The starting design is a 94-residue minibinder that lays its fourth strand alongside a strand of its target, TsaE, a tRNA threonylcarbamoyladenosine biosynthesis protein from Rhodospirillales. Its second helix covers the neighbouring surface.

Target sequence: MPSFDLASENDTARLGARLAGLARPGDVLALSGGLGAGKTALARAFIRAYLGNPQEEVPSPTFTLAQIYEGEKGQVWHLDLYRLEKPDDALELGIEEAFQDAVSLIEWPERLGALLPARALHVDLAFGAGEGERRAQLTGWRERLDA

Starting design: PVREEREDGSIIYRFPYLNDDGRYYIIEVTRNPNNGSMQLSLSPDEVPEDEESIEDMIEYIEELLEEVKDDDSPIMKIFKRIARRSLKRLKKLQ

The predicted pose of the binder on its target:
Amino acid sequence: MPSFDLASENDTARLGARLAGLARPGDVLALSGGLGAGKTALARAFIRAYLGNPQEEVPSPTFTLAQIYEGEKGQVWHLDLYRLEKPDDALELGIEEAFQDAVSLIEWPERLGALLPARALHVDLAFGAGEGERRAQLTGWRERLDA
Amino acid sequence: PVREEREDGSIIYRFPYLNDDGRYYIIEVTRNPNNGSMQLSLSPDEVPEDEESIEDMIEYIEELLEEVKDDDSPIMKIFKRIARRSLKRLKKLQ
């Protein structure tokens, strides 16, 4: 399973852009890690690269569960599940429709429990040894990540 | 009115959602007028503490579903699904 040392937010952005280049419609990326670990920064870089718009505003949501972006390659759904209280709350969204045709970036994917598709790429972000440093461990997309 | 428009041209639909533990939330969808992007929100209960009549909420949600009946975009499908679920729960309280 690949690991990436991310010395700065620029490295997090480069990883996000690389993953956007590998992504296909219907893919799910499950972004795990504690507060401040870089999930939203990675999602922002991914979305900007996938849409081809380096100025795309990608807010950190307070009550927003889903933001949908439209691009040439189809839609990107950015989900932030921090505020879900229980797995059954996710059923209210009916988000399986997005999983068919869109790319989905899911922050706090553990809130989905068994609803998270098994095909998801897991991106686990952790703090690194030095100030500002992060580490990413990726599970899934084995052959795509080796290319 | 079920359809709201903000000063920046955003189009907003919202309704109170009765969840399975008996609490209300606000379900809101917003369409950005400039690029067509859409946002779905589930806000904690910020409805005034006065209870609206169940019949008024039912009528509001029915009007909302009629207003958006022909909008089959993916987020509106989710929005309408949640609205129909809330409607079913409210009708059981009558």

On that strand, binder M38 and L40 form backbone hydrogen bonds with target L65, A66 and I68, while Q39 and P44 meet target T64 and F63. On the helix, binder I75 and I78 rest against target W77. Binder Y17 and R85 both reach target E92.

All structures and outcomes here are computed, and none has been confirmed by experiment. Each variant is made from, and compared with, the template, meaning the best design so far. Mutations are always in the binder.

## Variant 1: positions 39 and 75

Problem. Strand residue Q39 hydrogen-bonds to target T64, and helix residue I75 lies against target I68 and W77. True or false: Q39→A with I75→W strengthens predicted binding.

Solution. False; predicted binding is essentially unchanged, and the template stays. Both new side chains only graze the target. Binder N35 gains a hydrogen bond to target E56 and binder S37 meets target Y69, which may offset the losses.

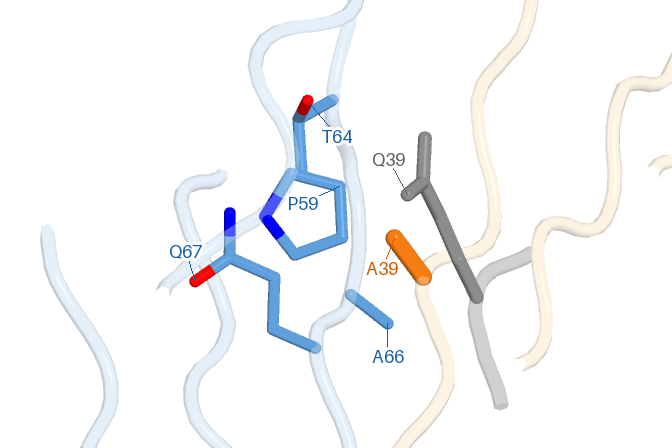
Q39→A near target T64, A66 and Q67, with the old side chain gray, the new one orange and target residues blue. Dashes in these pictures mark polar contacts in a single prediction; the description keeps to bonds found in a majority of the models.

## Variant 2: positions 44 and 75

Problem. Strand residue P44 rests on target F63, and I75 on target I68 and W77. Would the P44→M, I75→E variant be expected to outcompete the template?

Solution. No, plausibly it would lose. It cannot be placed reliably on the target, so its contacts are unknown. A charge beside nonpolar I68 and W77 could be costly, but so could losing the rigid proline.

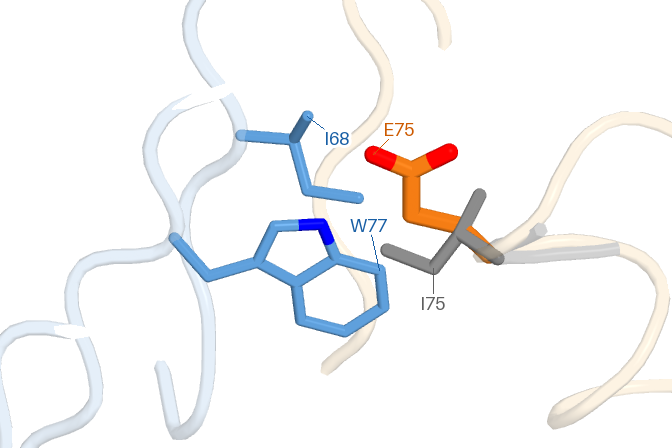
I75→E near target I68 and W77, with the variant laid onto the template's pose.

## Variant 3: positions 44 and 75 again

Problem. The template still has P44 on target F63 and I75 on target I68 and W77. Is predicted binding diminished by P44→I with I75→E?

Solution. Yes, diminished, and again the placement is uncertain. The shared glutamate is a natural suspect, but both variants also remove the proline, so the causes cannot be separated.

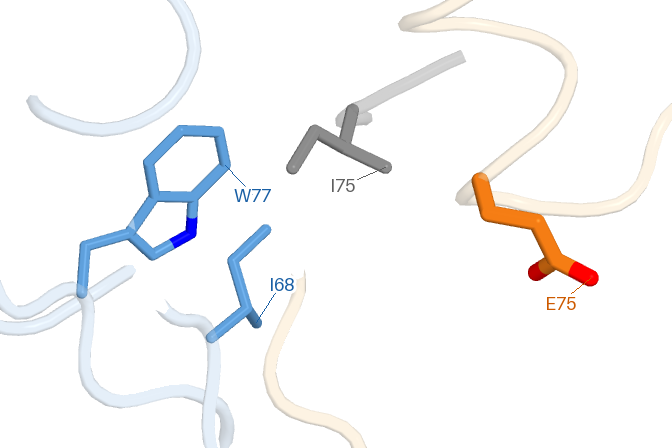
I75→E beside target I68 and W77, with this variant superposed on the template's pose.

## Variant 4: positions 38 and 41

Problem. On the strand, M38 pairs backbones with target I68, and S41 skims target F63, T64 and L65. True or false: M38→K with S41→E strengthens predicted binding.

Solution. False; predicted binding is about the same, and neither mutation is kept. K38 loses the backbone bond, while E41 settles against target T64 and Q67. The loss and gain may cancel.

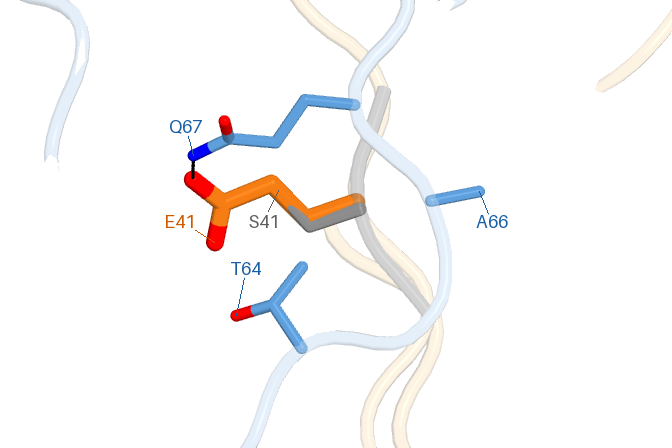
S41→E near target T64, A66 and Q67, with the old binder laid onto the new pose.

## Variant 5: positions 37 and 38

Problem. S37 makes only glancing contact with target Q67 and I68, next to the backbone bond from M38 to target I68. Would the S37→H, M38→V variant be expected to outcompete the template?

Solution. Yes, plausibly it would, and it becomes the template. H37 hydrogen-bonds to target E56 and the E70 backbone, and lies against Y69 and E70. V38 keeps the backbone bond and adds side-chain contact with I68. Histidine reaches farther than serine and valine suits strands, so either or both may help.

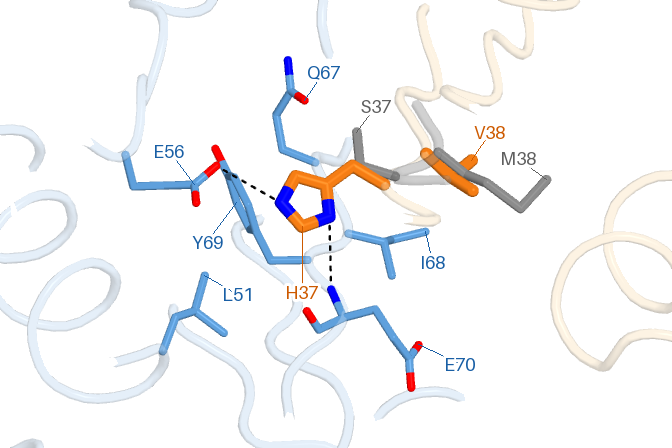
S37→H and M38→V near target E56, I68, Y69 and E70.

## Variant 6: position 40

Problem. Strand residue L40 pairs backbones with target L65 and A66, and its side chain now leans on L65. Is predicted binding diminished by L40→A?

Solution. Yes, diminished. A40 keeps the backbone bonds but loses the side-chain contact. Binder L42 meets target L65 instead, while contacts with target T64 and L93 are lost. Alanine is probably too short to fill leucine's place.

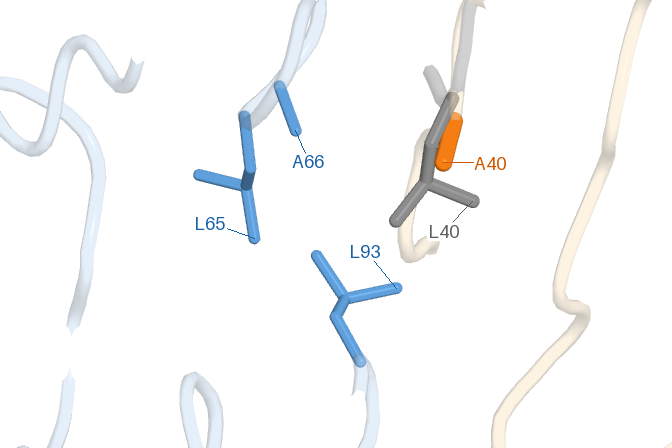
L40→A near target L65, A66 and L93.

## Variant 7: position 85

Problem. Helix residue R85 lies against target E92 and hydrogen-bonds to its backbone. True or false: R85→V strengthens predicted binding.

Solution. True, predicted binding improves, and V85 joins the template. Valine still touches E92, without the hydrogen bond. Binder R81 now bonds to the target L91 backbone and meets G94, and binder P74 reaches target W77. A compact side chain may let the helix seat better.

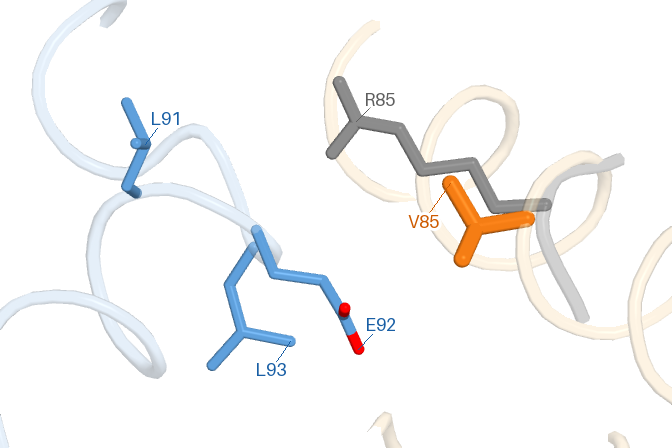
R85→V near target L91, E92 and L93.

## Variant 8: position 20

Problem. Loop residue D20 forms a salt bridge with target K86 but sits near the like charges of target D89 and E92. Would the D20→P variant be expected to outcompete the template?

Solution. No, plausibly it would lose. P20 only brushes E92, and neighbouring binder D21 also loses its bridge to K86. Those attractions may outweigh the repulsion removed, or proline may distort the loop.

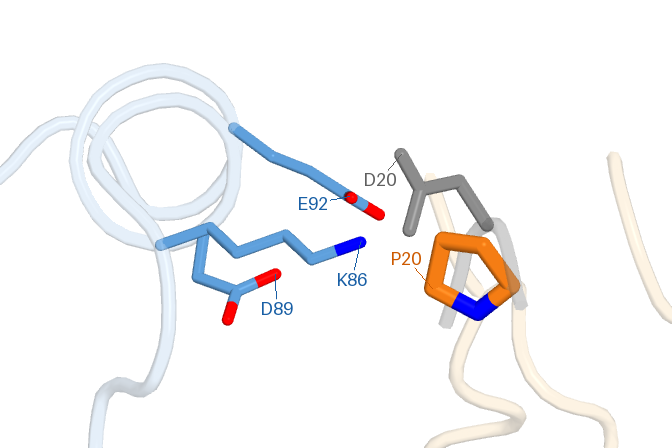
D20→P near target K86, D89 and E92.

## Variant 9: position 40 again

Problem. L40 still bonds to the backbone of target L65 and A66, with its side chain against L65. Is predicted binding diminished by L40→I?

Solution. Yes, greatly diminished. The backbone bonds survive, but I40 contacts A66 instead of L65, and binder P74 leaves target W77. Isoleucine branches closer to the backbone and, like alanine, misses L65, suggesting that leucine's shape matters.

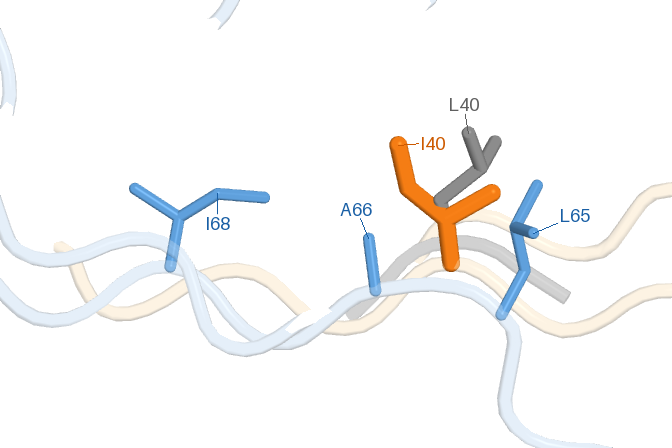
L40→I near target L65, A66 and I68.

## Variant 10: positions 17 and 82

Problem. Y17, on the second strand, hydrogen-bonds to target E92 and touches E92 and L93. Helix residue I82 also touches L93. True or false: Y17→F with I82→R strengthens predicted binding.

Solution. False; predicted binding gets much weaker. Lacking the hydroxyl, F17 hardly meets E92. R82 gains a salt bridge to target E97 and a bond to the L91 backbone, but the pose shifts and binder D20 loses target K86. The lost hydroxyl, the long arginine or both could be responsible.

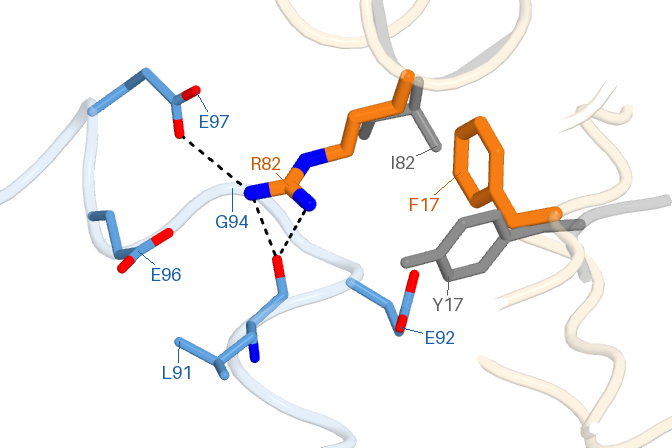
I82→R and Y17→F near target L91, E92 and E97, with the old binder laid onto the new pose.

## Variant 11: positions 74 and 82

Problem. On the helix, P74 rests on target W77 and I82 on target L93. Would the P74→V, I82→A variant be expected to outcompete the template?

Solution. Yes, plausibly it would, and both mutations carry forward. V74 touches target W77 and E97, while A82 nearly loses L93. Binder I78 also reaches E97, and binder Q39 bonds to target Q67, although binder R81 loses a salt bridge to E97. The helix may fit more snugly, but neither mutation can be credited alone.

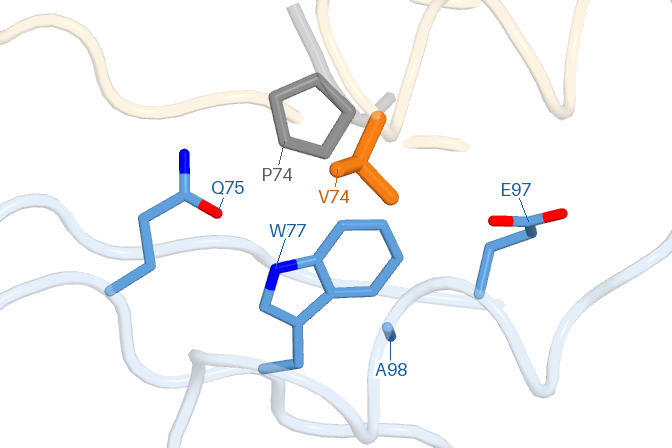
P74→V near target W77, E97 and A98.

## Variant 12: positions 37 and 75

Problem. H37 engages target E56, Y69 and E70, and I75 lies against target I68 and W77. Is predicted binding diminished by H37→N with I75→L?

Solution. Yes, diminished. N37 keeps E56 and Y69 but loses E70, and binder Q39 loses its bond to target Q67. L75 retains isoleucine's partners. The contacts point toward the missing histidine ring, though leucine may contribute.

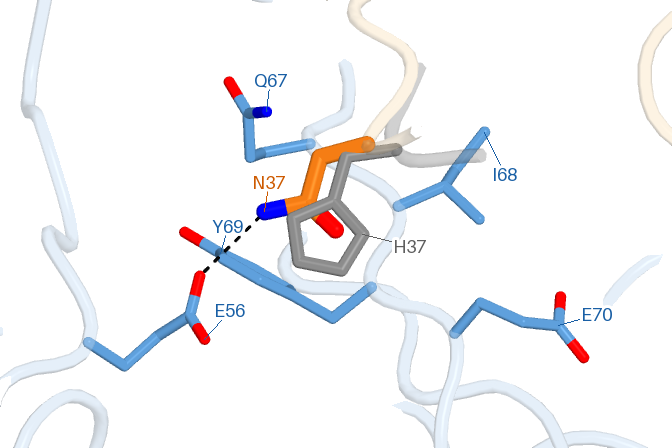
H37→N near target E56, Y69 and E70.

## Variant 13: positions 40 and 85

Problem. L40 pairs with target L65 and A66 and leans on L65, while V85 touches target E92. True or false: L40→A with V85→K strengthens predicted binding.

Solution. False; predicted binding falls sharply. A40 keeps its backbone bond only to A66, and K85 forms no salt bridge, merely skimming E92. Contacts with target F63 and Q67 are also lost. L40→A was unfavorable alone, and a long side chain at 85 may add to the cost.

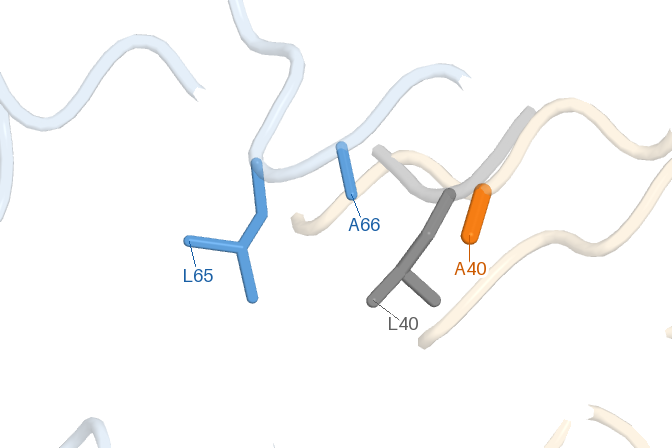
L40→A near target L65 and A66.

## Variant 14: positions 17 and 81

Problem. Y17 hydrogen-bonds to target E92 and touches L93. Helix residue R81 bonds to the backbone of target L91 and E92 and lies against G94. Would the Y17→R, R81→Q variant be expected to outcompete the template?

Solution. No, plausibly it would lose by a wide margin. R17 forms a salt bridge with E92 but leaves L93, and Q81 loses the backbone bonds. The bridge from binder D21 to target K86 also goes. The new charge pair apparently cannot replace the tyrosine ring and arginine's reach together.

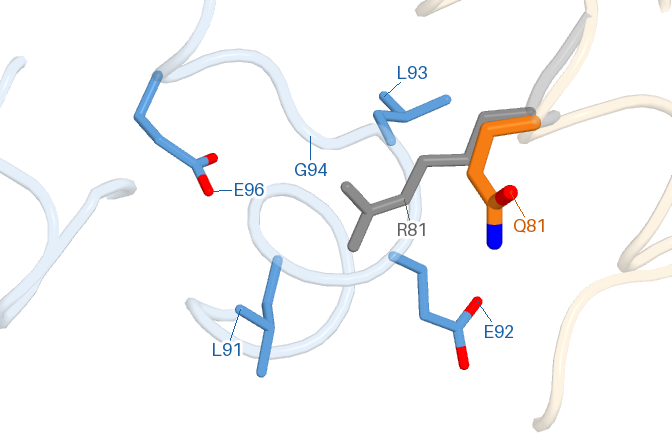
R81→Q near target L91, E92 and G94.

## Variant 15: position 39

Problem. Strand residue Q39 now lies against target Q67 and hydrogen-bonds to it. Is predicted binding diminished by Q39→R?

Solution. No, it is essentially undiminished, but no better, so the template stays. R39 gives up the hydrogen bond and stretches across target T64 and Q67, perhaps an even trade.

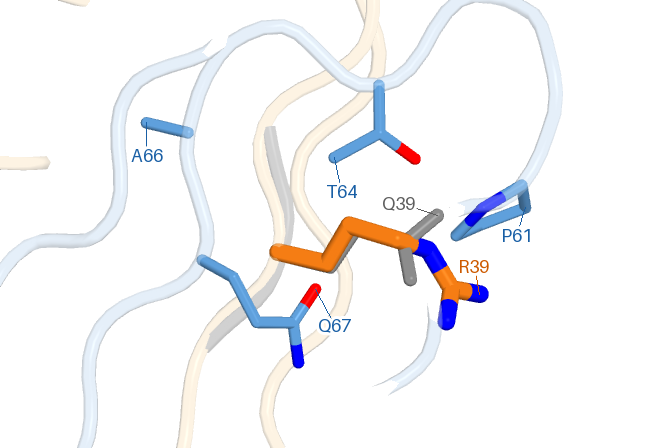
Q39→R near target T64, A66 and Q67.

## The resulting design

The best design is variant 11, carrying S37→H, M38→V, P74→V, I82→A and R85→V. It is predicted to bind far better than the start, with a confidently modelled interface.

Final sequence: PVREEREDGSIIYRFPYLNDDGRYYIIEVTRNPNNGHVQLSLSPDEVPEDEESIEDMIEYIEELLEEVKDDDSVIMKIFKRAARVSLKRLKKLQ

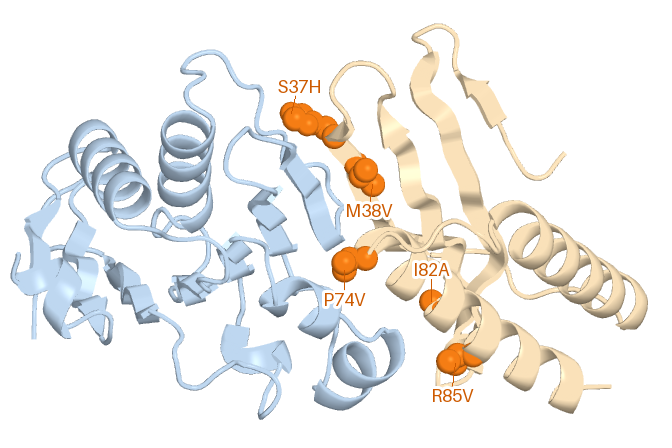
The whole final complex, with the target pale blue, the binder pale orange and side chains that differ from the start as orange spheres.

## What this target wants

The predictions favor a binder strand paired with the target backbone from F63 to I68. Leucine at binder position 40 is the clearest preference, reaching target L65 where alanine and isoleucine do not. H37 and V38 are favored as a pair, against target E56 and I68 through E70. Position 39 appears tolerant.

On the helix, the predictions favor nonpolar residues at 74, 75 and 78 around target W77, and compact ones at 82 and 85. Polar anchors surround them: binder Y17 and R89 to target E92, R81 to the target backbone at L91 and E92, and D21 and R23 to target K86 and E85.

The predictions argue against proline at 20 and, less certainly because these mutations came in pairs, against glutamate at 75 or replacing Y17, P44 or R81. Adding positive charge near the target's glutamates is no shortcut, since variants with new salt bridges from 17 or 82 are predicted to bind far more weakly.